# Recognition of 4-oxalocrotonate tautomerase by an antibody Fv

The antibody fragment in this study covered a mostly helical surface of a bacterial 4-oxalocrotonate tautomerase. Its VL domain lay mainly over a polar stretch of helix, and its VH domain over a leucine patch bordered by charged residues.

Target: MPTYTVTAPSGRLNAEQKQNLATAITRAHHDITGAPTYFAQVIFVEVQPGNYFVGGAPLAHDQIFIHGQIRAGRSEEDKRKLIEKILLVCSPAAAAPASALWVYLVDLPAAQMAEFGHILPEPGQEAQWSASLPAADRQRMEAVGKTAQ

Starting design: VH: DVQLQESGPSLVKPSQTLSLTCSVTGDSADDFFWSWIRKFPGNRLEYMGFVFLRFRTYYNPSLKSRISITRDTSKNQYYLDLNSVTTEDTATYYCANTILEYWGQGTLVTVSA VL: DIVLTQSPATLSVTPGNSVSLSCRASQSVYNFLHWYQQKSHESPRLLIKYAKTLESGIPSRFSGSGSGTDFTLSINSVETEDFGMYFCQQSLDLPYTFGGGTKLEIK

Here is the predicted structure of the unmutated complex.
């Protein structure tokens, strides 16, 4: 159910680092929130030279932006733990100091989200929601999660 | 690049506190997670814990409340305190960076009467 | 805790021959498995990160393979400087854990 967008300068992350980041972010979200891994998507956005600015100046230091869109309703403590876990697992995977990783979380009401053609459940209702889906849809969702193993 | 050096006593008596210092040169200590690892006689390695940028710590549950890891960013130093030691705490102690890429040279600490 | 089991415990090899060292995890660690070398009186040295990625400055005769629960460190044409201890380490879950090690020694 979350979507994480990882934005970095073109060439900063190679294919292996992208795979490691995608796995690390997916697992961090699962470990903090309990959400099944097949719910998480991770998208990489490369920024062409000349298009990245910080403090009004062209980017002159290591910088990676991780923007997480998550369902609203989690506690402030859990969201803080999630940010800290993302920093912990992404720093080594990107070969970047934690200071180079900017991590923002944005809450979205579950009723304003749809995945696999279905409006999302409130946090903590995932098992009941999944069990209420047509079997074909549930099997498709679970198949996606198995390829991550 | 980063260089790490452990320092502290080589002999500690049972029931006392083992206190070690990791001195870091190179990159800023504020930008890294800093870990303590120990190697027992017989080549068994144990991850002890870390301290993170915002003074967040993790301690291996095997050490429970006996362990404390702290930092002094003005000195680029990290500290390990292990309370109530026994002879089973005899080991070579290492500090290392977050991804365990850079290790100190290690310091052997013997716990005996 | 995730248990890493290394085999064999000791491996004797004539320089010039190739060897493979095994590490098995008690549960999937995906590719969050790293390999270290430790020679006598030295600190551990990172060789391979994330199962397959060669650390900068490590000779290309070292390689890693595997994912999930089964991992292999391979050394093609072993050199005399390669003798020592080899450890695997997982970074999926805290506490991080290490294997018991494989001693590579001259035959």
């Amino acid at each position: 159910m979350p979507t994480y967008t990882v934005t970095a300068p073109s060439g900063r992350l190679n294919a292996e680092q992208k795979q490691n980041l995608a796995t690390a972010i997916t697992r961090a979200h699962h470990d903090i929130t309990g959400a099944p891994t097949y719910f998480a998507q991770v998208i990489f956005v490369e920024v062409q030279p000349g298009n990245y600015f910080v403090g009004g100046a062209p980017l002159a230091h290591d910088q990676i932006f991780i923007h997480g869109q998550i369902r609203a309703g989690r506690s402030e403590e859990d969201k803080r733990k999630l940010i800290e876990k993302i920093l912990l697992v992404c720093s080594p995977a990107a070969a970047a100091p934690a200071s180079a990783l900017w991590v923002y979380l944005v809450d979205l009401p579950a009723a304003q989200m749809a995945e696999f053609g279905h409006i999302l459940p409130e946090p903590g209702q995932e098992a009941q929601w999944s069990a209420s889906l047509p079997a074909a849809d549930r099997q498709r969702m679970e198949a996606v999660g198995k390829t991550a193993q | 690049d980063v260089q790490l050096q452990e320092s502290g006593p080589s002999l500690v008596k049972p029931s006392q506190t083992l206190s070690l210092t990791c001195s870091v040169t190179g990159d800023s200590a504020d930008d890294f997670f800093w870990s303590w690892i120990r190697k027992f006689p017989g080549n068994r390695l144990e991850y002890m814990g870390f301290v993170f940028l915002r003074f967040r710590t993790y301690y291996n549950p095997s050490l429970k409340s006996r362990i404390s890891i702290t930092r002094d960013t003005s000195k680029n130093q990290y500290y390990l305190d292990l309370n109530s030691v026994t002879t089973e705490d005899t080991a070579t102690y290492y500090c290392a960076n977050t991804i365990l890429e850079y290790w100190g040279q290690g310091t052997l600490v013997t716990v005996s009467a | 805790d995730i248990v890493l089991t290394q085999s064999p415990a000791t491996l004797s090899v004539t320089p010039g021959n190739s060897v493979s060292l095994s590490c098995r995890a008690s549960q999937s660690v995906y590719n969050f498995l790293h390999w270290y070398q430790q020679k006598s009186h030295e600190s551990p040295r990172l060789l391979i990160k994330y199962a397959k990625t060669l650390e900068s400055g490590i000779p290309s005769r070292f390689s890693g393979s595997g994912s999930g629960t089964d991992f292999t460190l391979s050394i093609n044409s072993v050199e005399t400087e390669d003798f020592g201890m080899y450890f695997c380490q997982q970074s999926l879950d805290l506490p991080y854990t290490f294997g018991g090690g494989t001693k590579l020694e001259i035959k």

Every judgment of binding here, like every structure, came from computation rather than experiment. Numbering is sequential along each chain. Binder residues are marked VH or VL, and unmarked residues belong to the target.

## 1. VL Asn31→Gln

With VL Asn31→Gln, the mutant was predicted to bind more tightly than the starting design. In CDR-L1, asparagine had hydrogen-bonded to target Asn20. Glutamine kept that bond and also bonded to and rested against Thr23, probably because its extra methylene extended the amide's reach. Although VH Arg56 lost its packing against Glu84, this mutant became the running best.

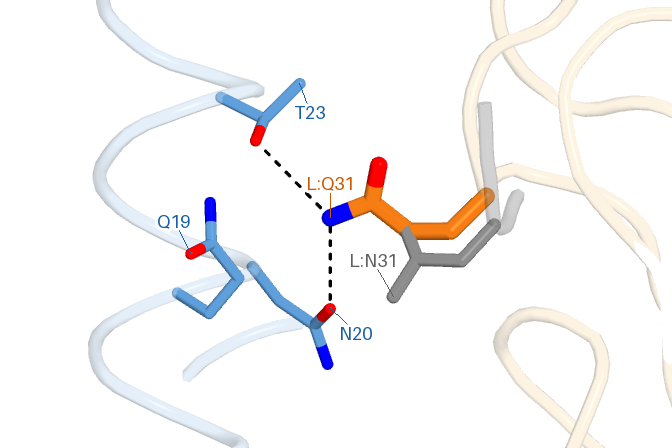
VL Asn31→Gln, with the old side chain gray, the new one orange, and target Gln19, Asn20 and Thr23 blue. In every panel, a dashed line is a polar contact in that particular model; the text counts only contacts that most of the models share.

## 2. VL Tyr50→Lys and VL Tyr96→Asp

Together, VL Tyr50→Lys and VL Tyr96→Asp were predicted to be strongly deleterious. VL Tyr50, in CDR-L2, had lain against target Asn20 and Ala93 and hydrogen-bonded to the Ala93 backbone, whereas VL Tyr96, in CDR-L3, only grazed Leu88. Losing the former seemed the likelier cause, but the changes were not separated and the mutant could not be placed reliably.

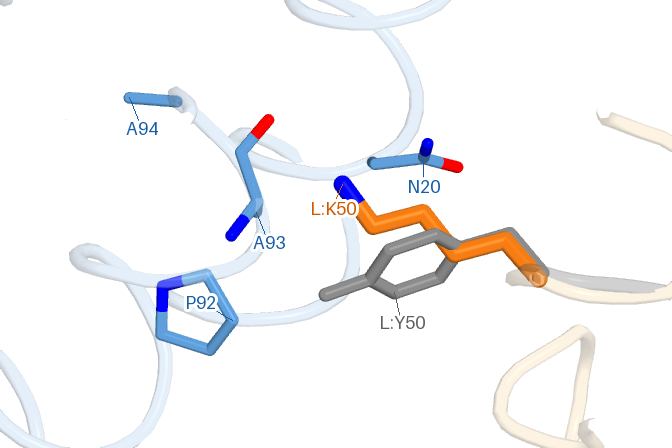
VL Tyr50→Lys, overlaid on the earlier pose beside target Asn20, Pro92 and Ala93.

## 3. VL Phe32→Leu

The VL Phe32→Leu mutant was predicted to bind far more weakly. The CDR-L1 ring had covered target Thr23 and Ala24, small residues that can let a flat group approach a helix closely. Branched leucine may have fitted them poorly, though its contacts remained uncertain.

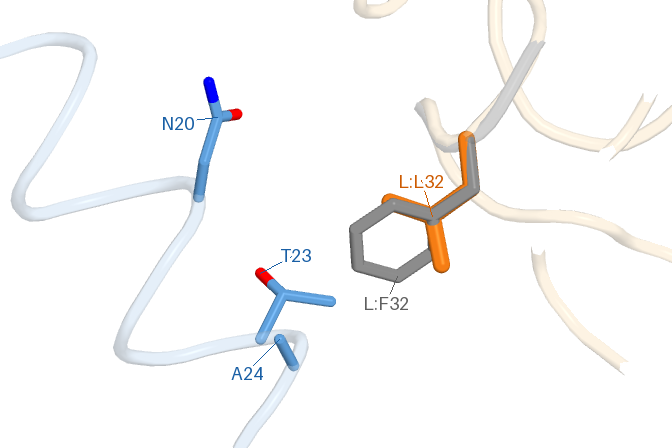
VL Phe32→Leu, overlaid on the earlier pose beside target Thr23 and Ala24.

## 4. VL Leu92→Ile

VL Leu92→Ile was predicted to be neutral. Both isomers leaned on target Arg27 from CDR-L3, suggesting that this contact was indifferent to where the side chain branched. Leucine was retained.

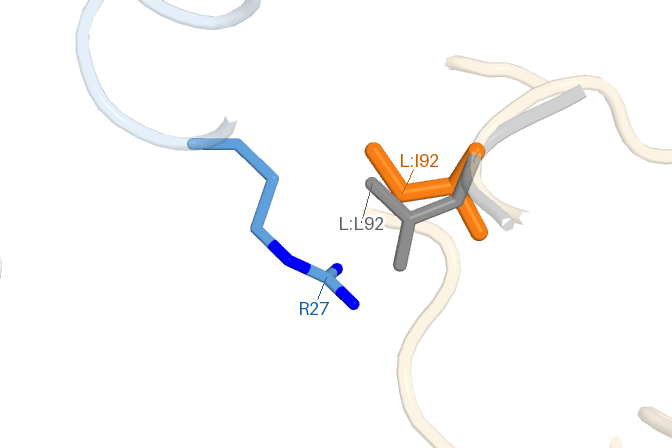
VL Leu92→Ile beside target Arg27.

## 5. VH Arg56→Lys

Predicted binding stayed about the same with VH Arg56→Lys. The CDR-H2 arginine had stood near the like charge of target Arg80, while lysine made only glancing contact with Glu84. Any relief of repulsion was apparently small, and arginine stayed.

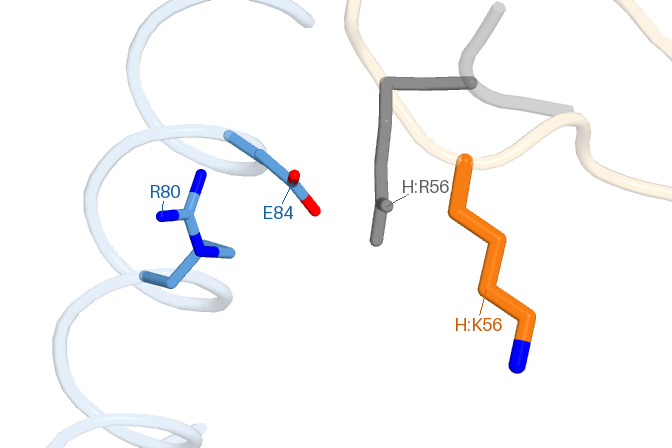
VH Arg56→Lys near target Arg80 and Glu84.

## 6. VH Phe33→Leu

The change VH Phe33→Leu was computed to be neutral. The CDR-H1 ring had touched target Leu87 and Leu88, but leucine reached only Leu88. New packing elsewhere may have compensated: VH Phe52 met Leu88, VH Arg56 met Glu84, and VH Thr98 met Pro92. The change was not kept.

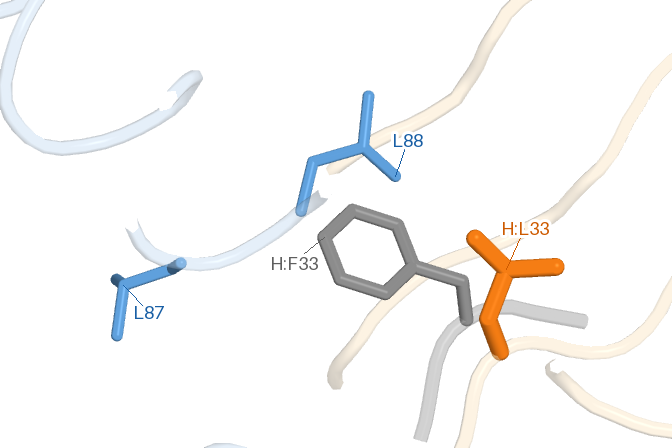
VH Phe33→Leu beside target Leu87 and Leu88.

## 7. VL Phe32→Tyr

VL Phe32→Tyr was computed to be highly unfavorable. Tyrosine preserved the ring that had covered target Thr23 and Ala24, yet no dependable binding arrangement emerged. Its hydroxyl may have lacked room or a polar partner. Taken with the leucine mutant, this suggested a site closely matched to phenylalanine.

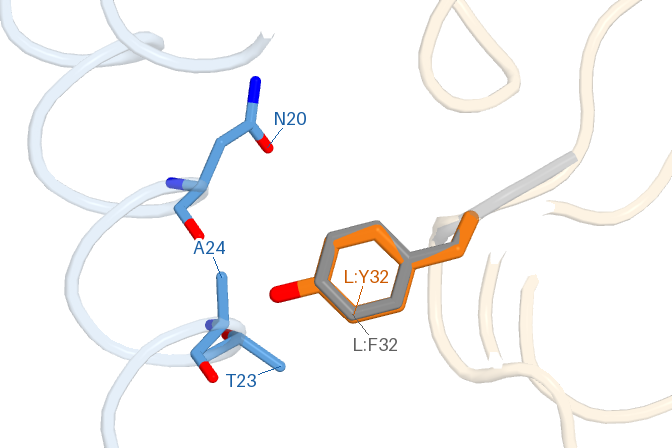
VL Phe32→Tyr, superimposed on the earlier pose near target Thr23 and Ala24.

## 8. VH Phe55→Asp and VH Arg56→Leu

Combining VH Phe55→Asp with VH Arg56→Leu was predicted to be neutral. Neither side chain at VH position 55 engaged the target consistently. Next door, leucine removed the positive charge near Arg80 and lay against Glu84, without evident net benefit. Neither change was carried forward.

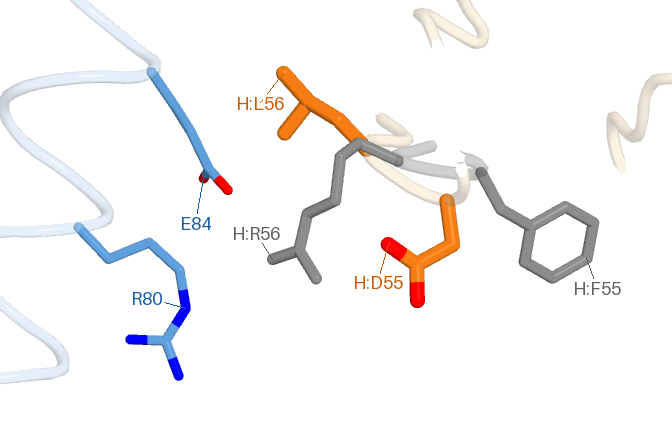
VH Arg56→Leu and VH Phe55→Asp, with target Arg80 and Glu84.

## 9. VH Phe32→Tyr and VH Arg56→Leu

A mutant carrying VH Phe32→Tyr and VH Arg56→Leu was predicted to bind about as tightly as the running best. In CDR-H1, phenylalanine had rested on target Pro97, whereas tyrosine found no lasting contact. Leucine again traded proximity to Arg80 for packing against Glu84. These effects may have been small or offsetting, and the running best stood.

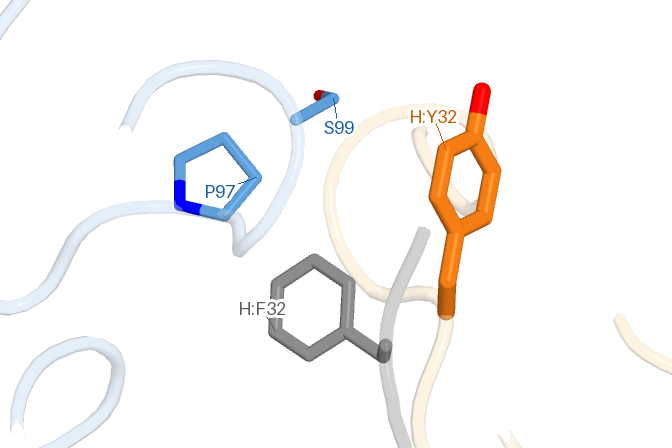
VH Phe32→Tyr near target Pro97 and Ser99.

## 10. VH Phe32→Tyr and VH Phe33→Ile

With VH Phe32→Tyr and VH Phe33→Ile, the mutant was predicted to bind more tightly. Here tyrosine maintained the contact with target Pro97, while isoleucine held Leu88 and gave up Leu87. CDR-H2 gained packing: VH Phe52 against Leu88, VH Leu53 against Leu87, and VH Arg56 against Glu84.

A smaller residue at VH position 33 may have let that neighboring loop settle onto the helix. Size alone was an insufficient explanation, however, since leucine there had been neutral. Isoleucine's shape, the tyrosine or their combination could have been responsible. Both changes joined VL Gln31 in the running best.

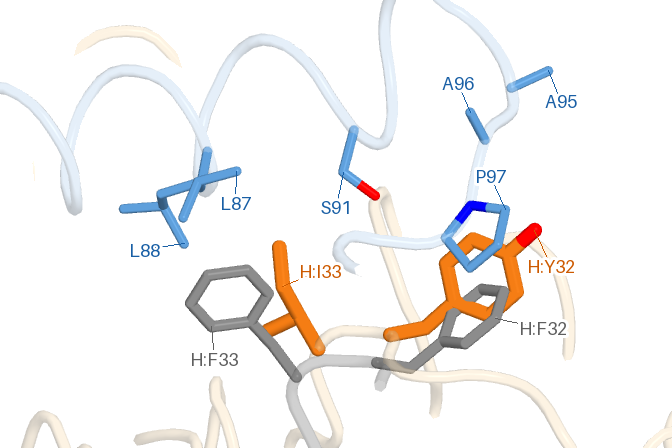
VH Phe33→Ile and VH Phe32→Tyr, with target Leu87, Leu88 and Pro97.

## 11. VH Asp31→Arg and VL Tyr30→Ile

The pairing of VH Asp31→Arg and VL Tyr30→Ile was computed to be unfavorable. Arginine kept the aspartate's backbone-to-backbone hydrogen bond with target Ala98 and added contact with Pro97. VL Tyr30 had spanned Thr23, Arg27 and Gln149, but the shorter isoleucine reached only Thr23. VH Leu53 also left Leu87, and VH Thr98 left Pro92. Lost packing plausibly outweighed the gain, though neither change could be blamed alone. Both were dropped.

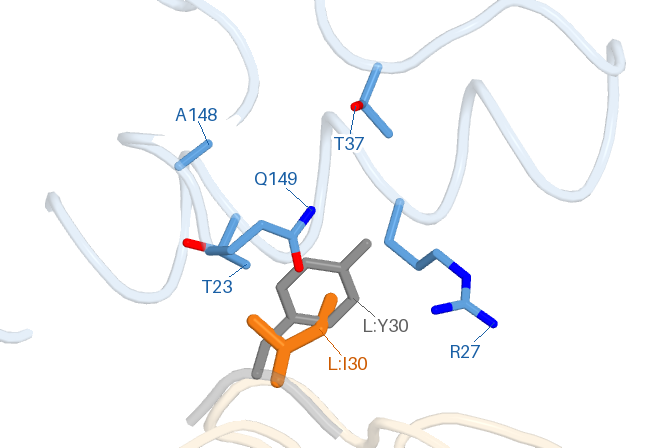
VL Tyr30→Ile among target Thr23, Arg27 and Gln149.

## 12. VH Asp30→Thr and VH Arg56→Leu

VH Asp30→Thr with VH Arg56→Leu was predicted to be neutral. VH position 30 made no persistent contact before or after. In the running best, VH Arg56 formed a salt bridge with target Glu84, which leucine merely brushed. Packing of VH Leu53 on Leu87 and VL Tyr30 on Arg27 also disappeared. The contacts did not explain why these losses cost so little. The pair was not adopted.

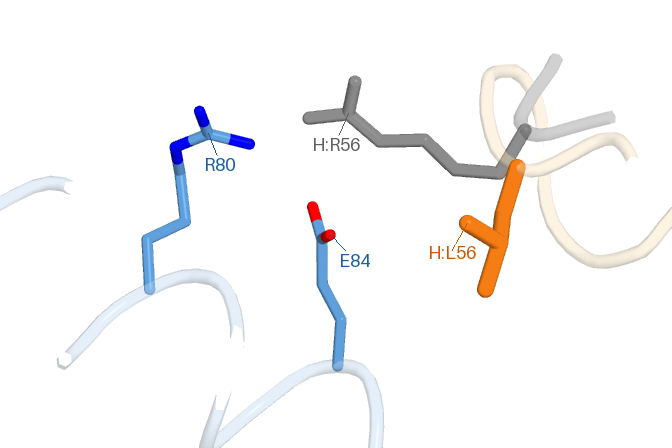
VH Arg56→Leu near target Arg80 and Glu84.

## 13. VL Gln31→Phe

After VL Gln31→Phe, the Fv was predicted to bind far more weakly. Glutamine had hydrogen-bonded to target Asn20 and Thr23, which a phenyl ring cannot do. No trustworthy pose was obtained, but a bulky nonpolar group probably suited these polar partners poorly.

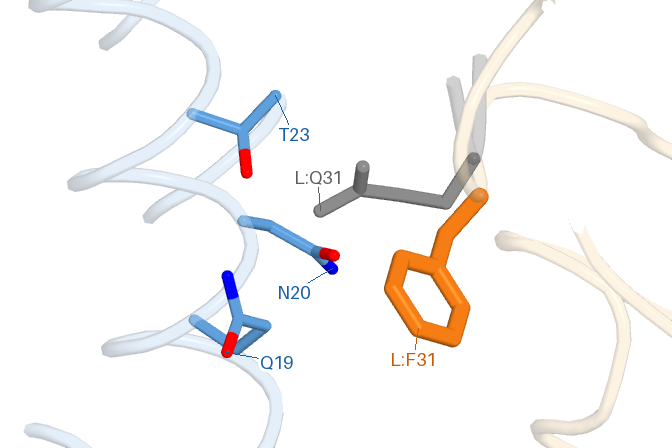
VL Gln31→Phe, overlaid on the earlier pose beside target Asn20 and Thr23.

## 14. VL Tyr30→Phe and VL Tyr50→Leu

Introducing VL Tyr30→Phe and VL Tyr50→Leu was predicted to be severely deleterious. The first removed a hydroxyl from the ring lying on target Thr23, Arg27 and Gln149. The second removed both the ring against Asn20 and Ala93 and the hydroxyl available to the Ala93 backbone. That was the larger chemical loss, but the pose was uncertain and their shares remained unresolved.

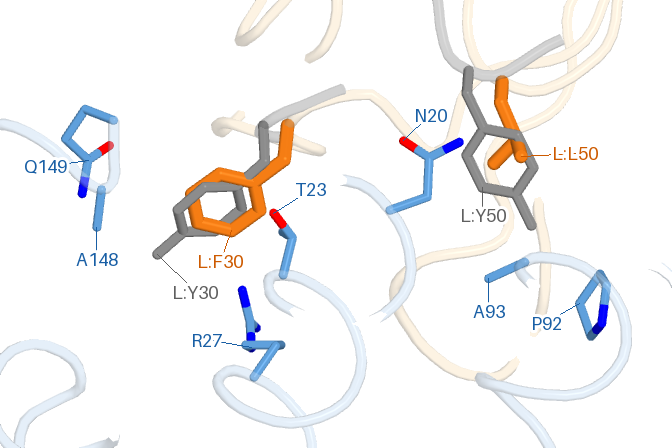
VL Tyr50→Leu and VL Tyr30→Phe, superimposed on the earlier pose with target Asn20, Thr23, Arg27, Ala93 and Gln149.

## 15. VH Asp30→Thr

On its own, VH Asp30→Thr was computed to be neutral. Neither residue at this CDR-H1 position held a stable contact with the target, which probably explained why the charge mattered little. Aspartate remained.

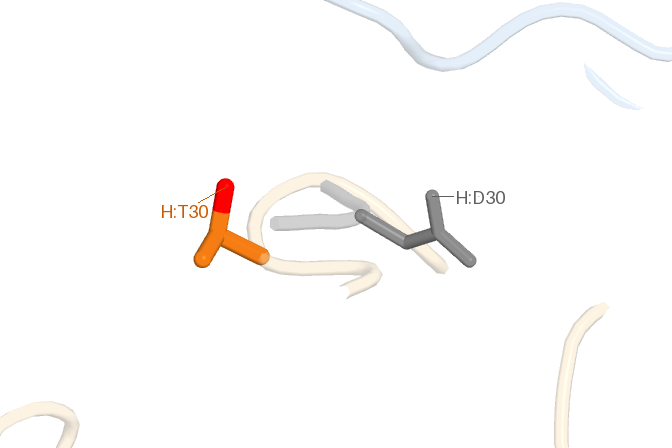
VH Asp30→Thr, with no target residue near enough to be drawn.

## 16. VL Ser28→Lys and VL Phe32→Asp

The mutant bearing VL Ser28→Lys and VL Phe32→Asp was predicted to bind much more weakly. Serine had only skimmed target Gln149, while phenylalanine had covered Thr23 and Ala24. The new contacts could not be assigned with confidence. Given the single changes at VL position 32, replacing its ring with a charge was the likelier cause.

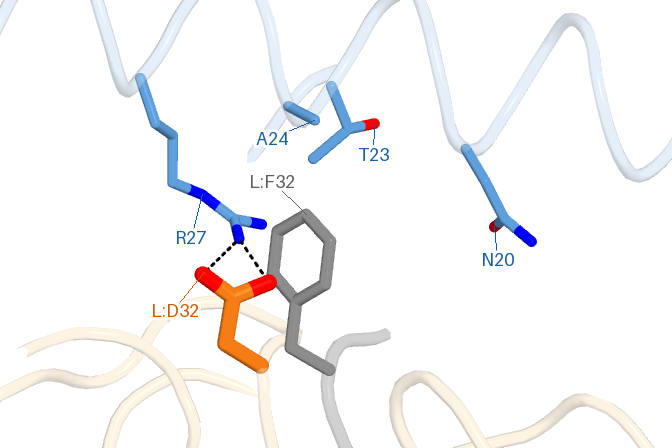
VL Phe32→Asp, overlaid on the earlier pose near target Thr23 and Ala24.

## 17. VH Ile33→Phe and VL Tyr50→Glu

Together, VH Ile33→Phe and VL Tyr50→Glu were computed to be highly unfavorable. The first restored the original ring where isoleucine had met target Leu88. The second put a carboxylate where tyrosine had contacted Asn20 and Ala93, and it could presumably replace neither the ring nor its hydrogen-bond donor. No reliable pose emerged, and the two effects were not separated.

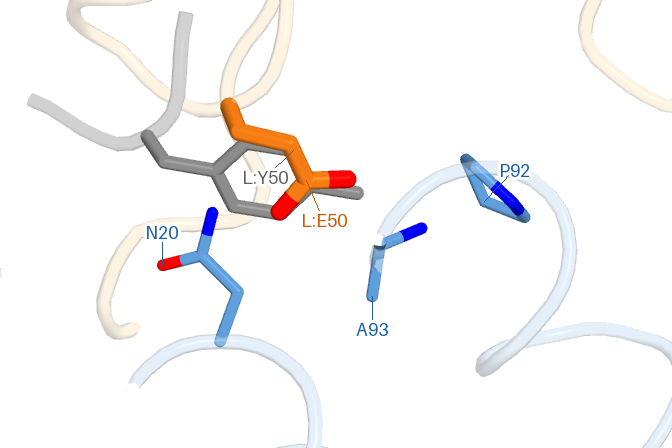
VL Tyr50→Glu, superimposed on the earlier pose beside target Asn20, Pro92 and Ala93.

## What the target asked of a binder

The best design overall was mutant 10, which carried VL Asn31→Gln, VH Phe32→Tyr and VH Phe33→Ile and was predicted to bind more tightly than the starting design.

Final design: VH: DVQLQESGPSLVKPSQTLSLTCSVTGDSADDYIWSWIRKFPGNRLEYMGFVFLRFRTYYNPSLKSRISITRDTSKNQYYLDLNSVTTEDTATYYCANTILEYWGQGTLVTVSA VL: DIVLTQSPATLSVTPGNSVSLSCRASQSVYQFLHWYQQKSHESPRLLIKYAKTLESGIPSRFSGSGSGTDFTLSINSVETEDFGMYFCQQSLDLPYTFGGGTKLEIK

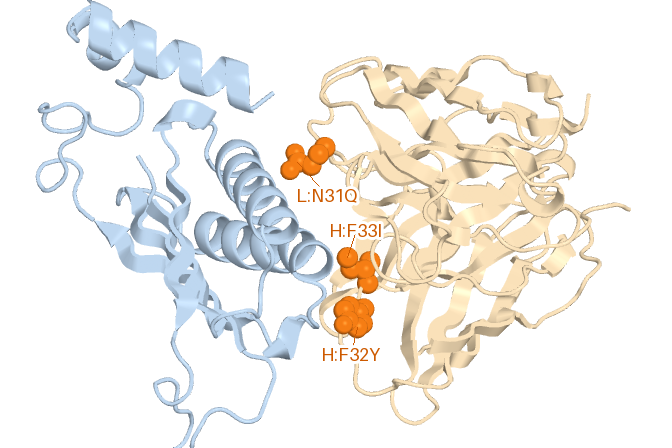
The final complex, with the target pale blue, the binder pale orange, and side chains differing from the start as orange spheres.

On the polar helix, the predictions favored a long amide at VL position 31, reaching target Asn20 and Thr23, and phenylalanine at VL position 32, over Thr23 and Ala24. They also supported keeping VL Tyr50 against Ala93 and, less clearly, VL Tyr30, although neither was changed alone.

Around target Leu87 and Leu88, they favored nonpolar packing shared among VH Ile33, VH Phe50, VH Phe52 and VH Leu53, with VH Tyr32 on Pro97. VH positions 30, 55 and 56 and VL position 92 tolerated the changes tried without predicted gain. The changes to avoid were replacing VL Phe32, even conservatively, putting a nonpolar ring at VL position 31, and probably giving up VL Tyr50.